Side-chain substitutions in a minibinder against an antibiotic biosynthesis monooxygenase

The target is an antibiotic biosynthesis monooxygenase from Roseobacteraceae.

Target sequence: MAVLVIAELKTAYERRDTLLEFVQTLAAHSRAEPGCLSYRPMLDVDQAGTIVIVEKWQSAAALEAHGQTAHMADFKAELGGVEVSIETFDIANPS

Starting binder sequence: MKYKVKVSLNPNRSATFFFDGEQVRYRVKDGNGKEIPNPKVSEAKIEYGAKLFYSFFPDEVKKALKR

Folding the sequences together gives this model.
Amino acid sequence: MAVLVIAELKTAYERRDTLLEFVQTLAAHSRAEPGCLSYRPMLDVDQAGTIVIVEKWQSAAALEAHGQTAHMADFKAELGGVEVSIETFDIANPS
Amino acid sequence: MKYKVKVSLNPNRSATFFFDGEQVRYRVKDGNGKEIPNPKVSEAKIEYGAKLFYSFFPDEVKKALKR
């Protein structure tokens, strides 16, 4: 069972561009992880300080391992003042 | 609540996991965000959501336990 993830990172608009740089670094490393099927950062057009990441993972185990990586730990160190919501959905494996 | 993990239970319901300052807890909400009192959630889903929260946000739990 693959997993679709929608992560929301909400910050003050003045910090958005700095946070986006960290998100792009995170995305590059995350795409190289075993079981990462896609990792797509996006800007929310209706919420100026919000970055959305749409992710697909091959399994729940792959997503759990992602949360424990060194590059995720490095990214989390930059989340002061950022609200984080991670929503997960079980999906059929993509073709 | 600054950090949340939401796990889909079915098309109309999700379980939201969060740290309340003492423990990781969850609430079930419907598709409109309305809380479902006394929900039935499988042990497997509860365990998965809690593990996922701890995997992504362990430092928030550690800070509270060090009070």

All structures and binding effects here are model predictions, and experiments might show otherwise.

The first mutant combines K2M, V5L and V7S; relative to the starting binder, predicted binding deteriorates sharply. All three lie in the binder's first strand, where K2 rests against target E83 and forms a backbone hydrogen bond with V84, while V5 and V7 only graze target I86 and T88. The mutant cannot be placed reliably on the target, so no single substitution can be blamed. The starting binder remains the template, the best design so far and the basis of the next mutant.

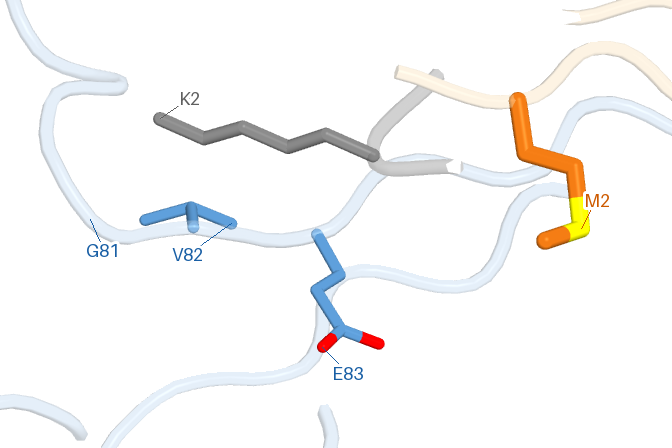
K2M beside target G81, V82 and E83, with the mutant overlaid on the earlier design's pose; old side chains are gray, new ones orange and target residues blue. Here and below, any dashes link polar atoms that lie close in one sampled model; the text follows the consensus of the predictions, so the two can differ.

For S55I, the prediction is a large improvement. In the binder's first helix, S55 makes a hydrogen bond to the backbone of target E64. Isoleucine instead lies against target E64 and G67, and its backbone hydrogen bonds to target K76. Glycine has no side chain, so G67 probably leaves room that a branched nonpolar group fills better than a small hydroxyl. S55I enters the template.

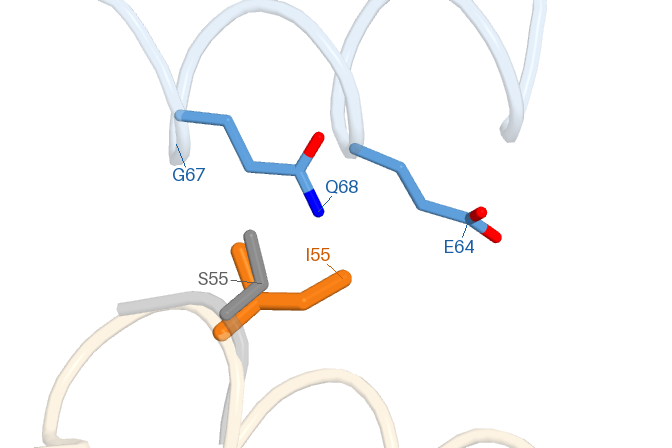
S55I with target E64, G67 and Q68.

Together, K40P, K51R and F57K are predicted to make the binder hold the target more tightly. Loop position 40 has no steady target contact before or after. In the first helix, R51 keeps the salt bridge of K51 to target E64, though not its packing. In the following loop, K57 gives up the contacts of F57 with target V84 and I86 and only brushes K76. Meanwhile, binder P58 settles against target L79 and V84, and binder K6 gains a salt bridge to target E87. These new contacts may explain the gain, but credit cannot be divided among the substitutions. All three are carried forward.

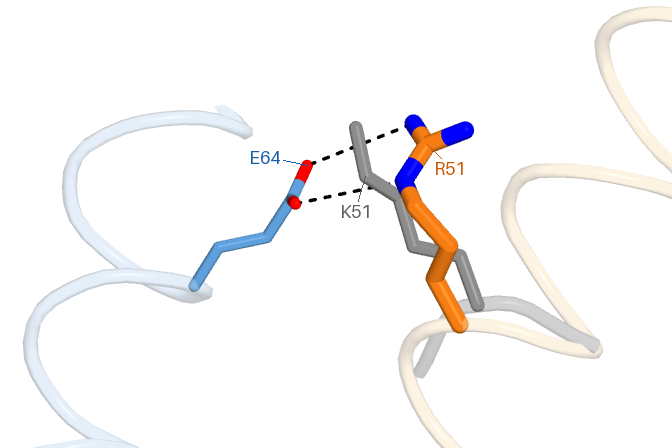
K51R with target E64.

F56M pushes predicted binding steeply downward. At the end of the binder's first helix, the F56 ring nestles among target L63, H66, G67, M72 and I86. Methionine retains only M72, and binder D59 also stops resting against target K76. Both side chains are hydrophobic, so the likely difference is shape: a flexible chain cannot cover the same surface as a broad, rigid ring. The template keeps F56.

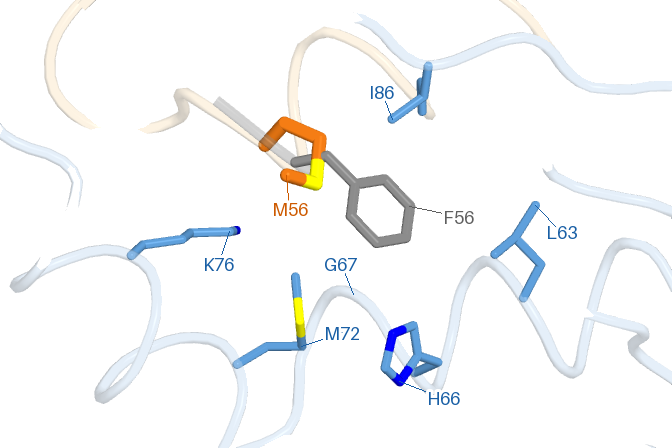
F56M among target L63, H66, G67, M72, K76 and I86.

With K6R and F56L, computed affinity decreases greatly. In the first strand, R6 preserves what K6 does, including the backbone hydrogen bonds to target I86 and T88 and the salt bridge to E87. L56, however, reaches only target I86 and loses the ring's contacts with the target helices. This points to the smaller leucine as the cause, although it is not tested alone. Neither substitution is kept.

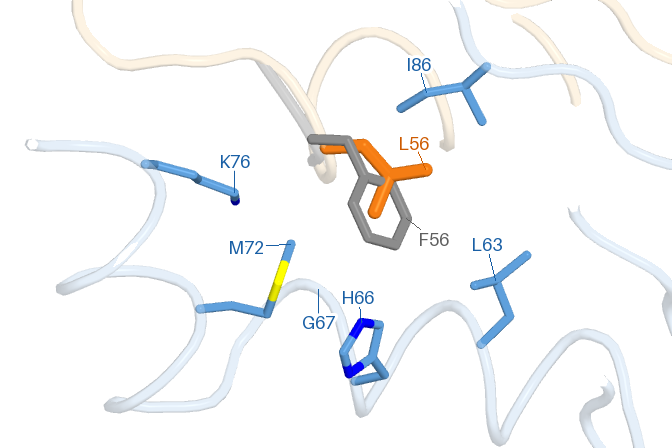
F56L among target L63, H66, G67, M72, K76 and I86.

After Y48T and K57Y, the binder is predicted to bind more loosely. Y48, in the first helix, lies across target A60 and E64, whereas the short threonine makes no steady contact. Y57 reaches target V84, and hydrogen bonds appear from binder K6, S14 and F56 to target T88, E87 and K76, respectively. Against this, binder K2 leaves target E83, P58 leaves target L79, and K6 loses its salt bridge. The new bonds seemingly do not repay these losses, and the template stands.

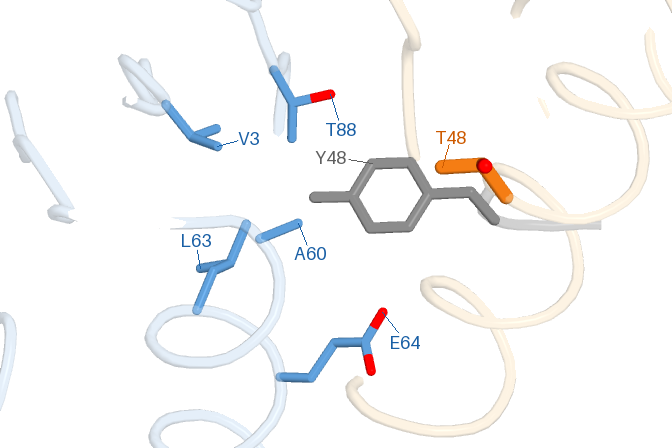
Y48T with target V3, A60, L63, E64 and T88.

The next mutant carries K45E, I55M and F56I; relative to the template, modelled binding deteriorates severely. No dependable bound structure emerges, so the explanation rests on the old contacts of these first-helix residues. K45E puts a negative charge where lysine paired with target D90, I55M alters the fit against target E64 and G67, and F56I removes the ring. Any of these could contribute, and none is retained.

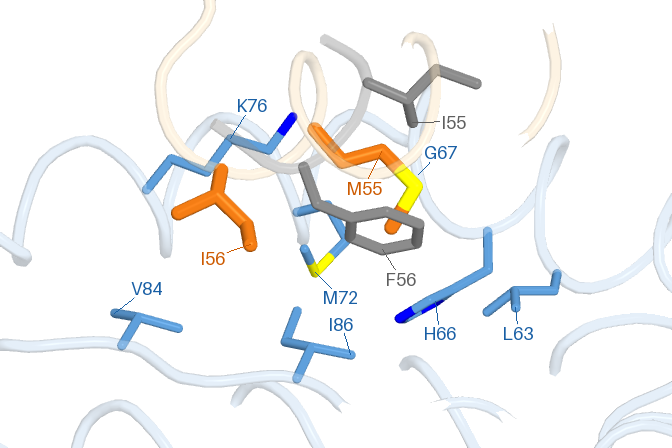
F56I and I55M with target L63, H66, G67, M72, K76, V84 and I86.

For Y3K, F56M and P58F, the computed result is a major setback, with the binder's position left uncertain. In the template, strand residue Y3 contacts target V84, and loop residue P58 contacts target L79 and V84. The mutant brings a charge and a bulky ring to this nonpolar patch. F56M is already very costly alone, so little can be concluded about its companions. The template is unchanged.

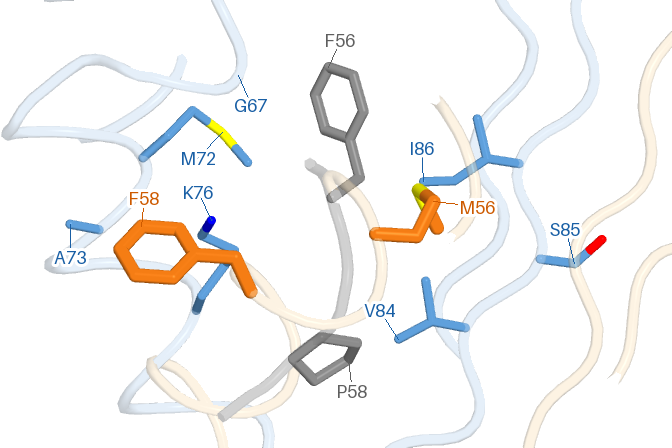
F56M and P58F, overlaid on the earlier design's pose, with target G67, M72, A73, K76, V84, S85 and I86.

Y3Q, K6R and L52D are expected to make the binder grip the target far less tightly, and no clear binding arrangement is found. Arginine at position 6 has already proved able to keep the lysine's contacts in a model, making the other substitutions likelier causes. Q3 removes a ring from target V84, and D52 replaces a helix leucine that touches target L63. Burying a carboxylate against a hydrocarbon is generally costly. The mutant is discarded.

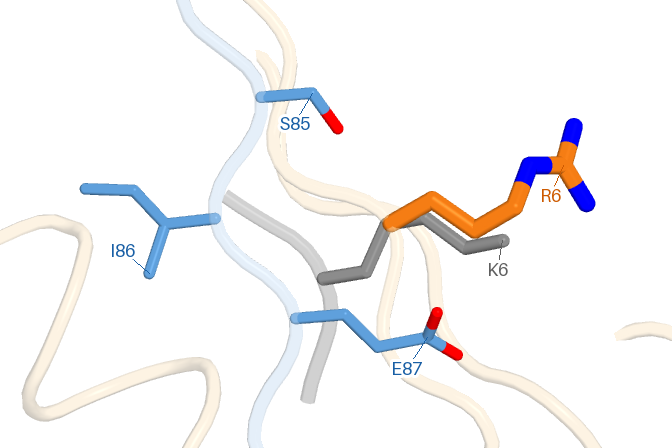
K6R, overlaid on the earlier design's pose, with target S85, I86 and E87.

K6E with D59N drives predicted binding far downward, leaving no trustworthy complex. K6 forms a salt bridge with target E87, which a glutamate would probably repel. D59, in the binder's second helix, touches target K76 and A77 and shares a backbone hydrogen bond with K76; asparagine removes its negative charge near that lysine. Both changes plausibly worsen the charge match, and neither is kept.

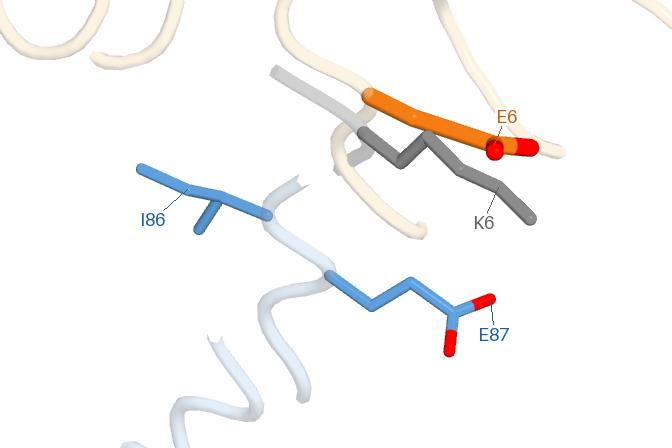
K6E with target I86 and E87.

In the mutant with S8L, I55S and D59W, predicted affinity decreases sharply and the binding geometry is unresolved. I55S reverses the earlier large gain beside target E64 and G67, so it is a likely contributor. L8 replaces a strand serine that contacts target T88 and F89, and W59 introduces a large ring where aspartate meets target K76 and A77. Their separate effects are unknown, and the template stays.

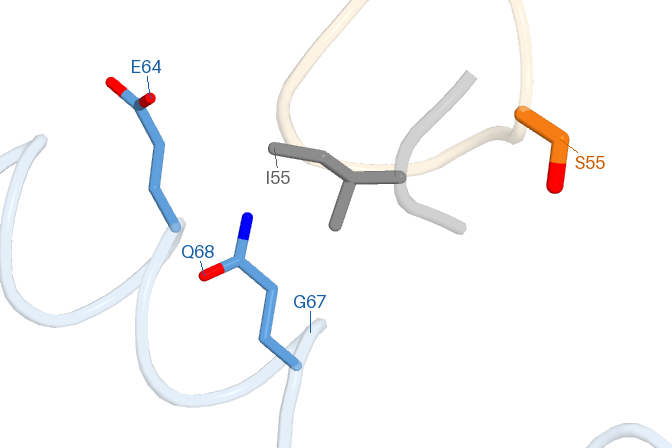
I55S, overlaid on the earlier design's pose, with target E64, G67 and Q68.

After S8H and Y48F, the binder is expected to bind more tightly. H8 keeps the serine's backbone hydrogen bond to target T88 and its contact with F89, while adding packing and a hydrogen bond to target E87. F48 covers target A60 and E64 just as tyrosine does, so the hydroxyl appears dispensable. The new contacts make histidine the likelier source of the gain, though the pair is only tested together. Both join the template.

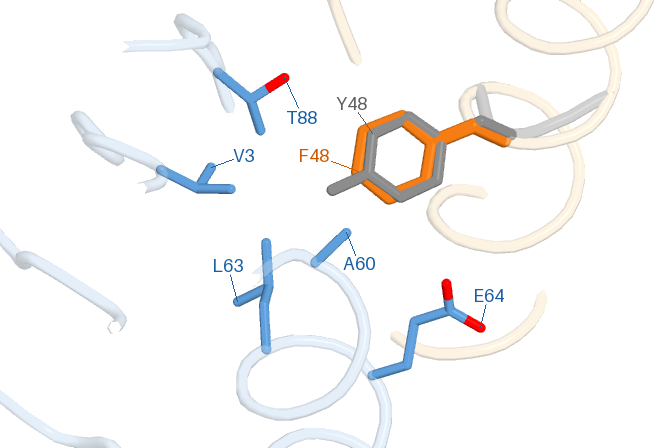
Y48F with target V3, A60, L63, E64 and T88.

With K2Y, predicted binding persists essentially unchanged. Tyrosine, like lysine, rests against target E83 and makes the backbone hydrogen bond to V84. This position at the start of the strand seems to contribute mainly through its backbone, with no need for a positive charge. As there is no clear gain, the template keeps K2.

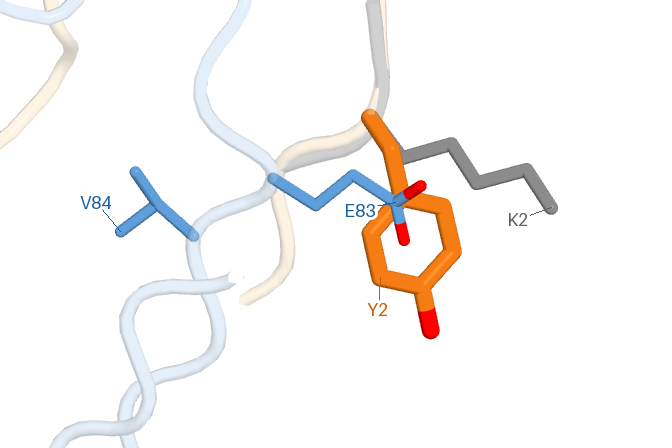
K2Y with target E83 and V84.

For I36V, F56M and K57F, the prediction is a setback. Loop position 36 makes no steady target contact in either form. M56 holds target G67, M72 and I86 but loses L63 and H66. F57 reaches target V84 and I86, and binder R51 gains packing against target E64, while binder V5 leaves target I86 and P58 leaves target L79 and V84. The loss is milder than with F56M alone, perhaps because the neighboring ring partly compensates. The mutant is not adopted.

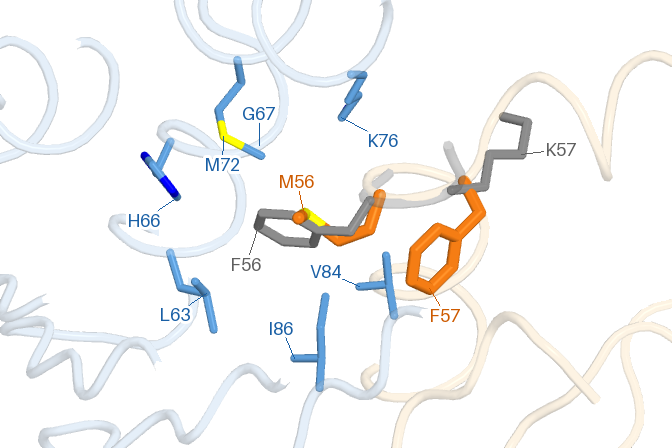
F56M and K57F with target L63, H66, G67, M72, K76, V84 and I86.

Made alone in the current template, F56M is predicted to loosen the binder's hold greatly. Methionine now touches only target K76, abandoning the pocket the ring occupied. Binder H8 also loses its packing against target E87, and D59 its contact with target A77. Methionine finds different partners from one model to another, suggesting that it has no well-fitting place here. F56 stays.

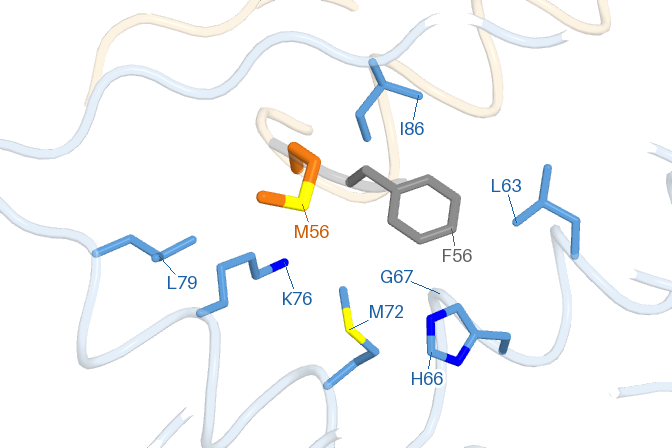
F56M among target L63, H66, G67, M72, K76, L79 and I86.

F19L, K29F and F56M together send computed binding steeply downward. Positions 19 and 29, in the binder's second and third strands, have no steady target contact before or after. M56 retains only target I86, and binder V5 and D59 lose their contacts with target I86 and A77. F56M alone could account for a loss this large, and none of the three is carried forward.

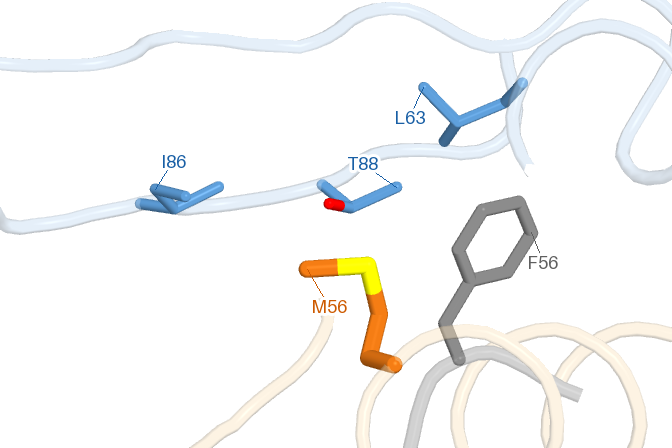
F56M with target L63, I86 and T88, the old binder overlaid on the new pose.

The predicted affinity of the K6Y mutant decreases greatly, and its placement on the target is unreliable. K6 sits amid the paired strands, hydrogen bonding to the backbone of target I86 and T88 while its side chain forms the salt bridge to E87. Tyrosine cannot supply that charge, and its ring may crowd the pairing. This reading fits arginine preserving the contacts and the failure of the glutamate-containing mutant to settle in the model. The template keeps K6.

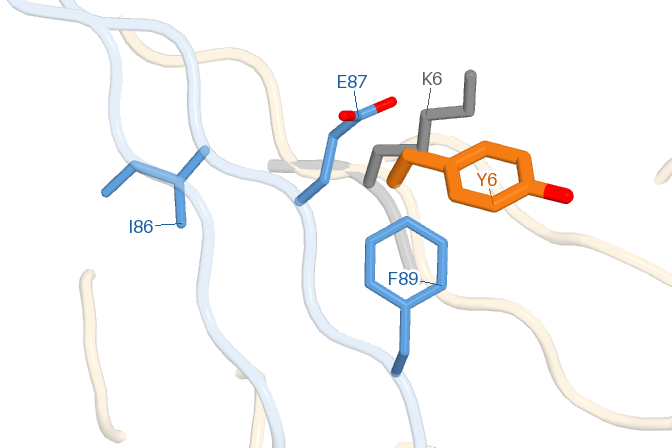
K6Y with target I86, E87 and F89.

The best design overall carries S8H, K40P, Y48F, K51R, S55I and F57K. It is predicted to bind far better than the starting binder, and its interface is modelled with confidence.

Final binder sequence: MKYKVKVHLNPNRSATFFFDGEQVRYRVKDGNGKEIPNPPVSEAKIEFGARLFYIFKPDEVKKALKR

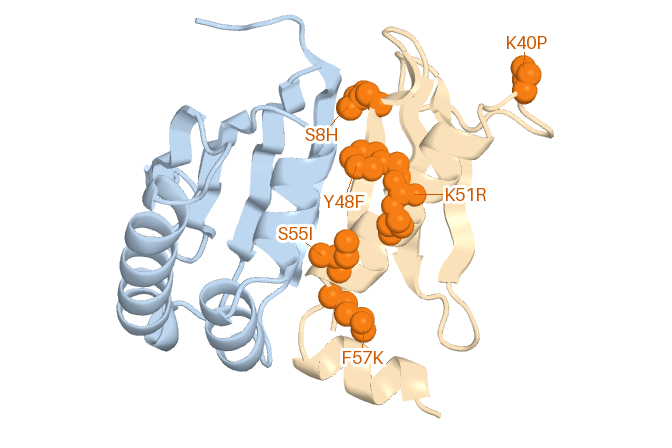
The final complex, with the target pale blue, the binder pale orange and side chains that differ from the start shown as orange spheres.

The predictions favor a binder that pairs a strand with target V84, I86 and T88 and lays a helix against the neighboring target helices. Along the binder strand, position 2 accepts lysine or tyrosine, while Y3 and V5 meet the nonpolar target V84 and I86. Position 6 favors a positive side chain for target E87, which histidine at position 8 can also hydrogen bond.

On the binder helix, the clearest preferences are phenylalanine at 56, among target L63, H66, G67, M72 and I86, and isoleucine over serine at 55, beside target G67. Less directly, the models support an aromatic ring at 48, leucine at 52, and positive residues at 45 and 51 facing target D90 and E64. Beyond the helix, binder P58 covers target L79 and V84, D59 touches target A77, and E60 meets target G80 and G81.

The predictions argue most firmly against methionine at binder position 56 and tyrosine at 6. Evidence from combined substitutions also discourages leucine or isoleucine at 56, a short side chain at 48, and acidic residues facing target E87, D90 or L63.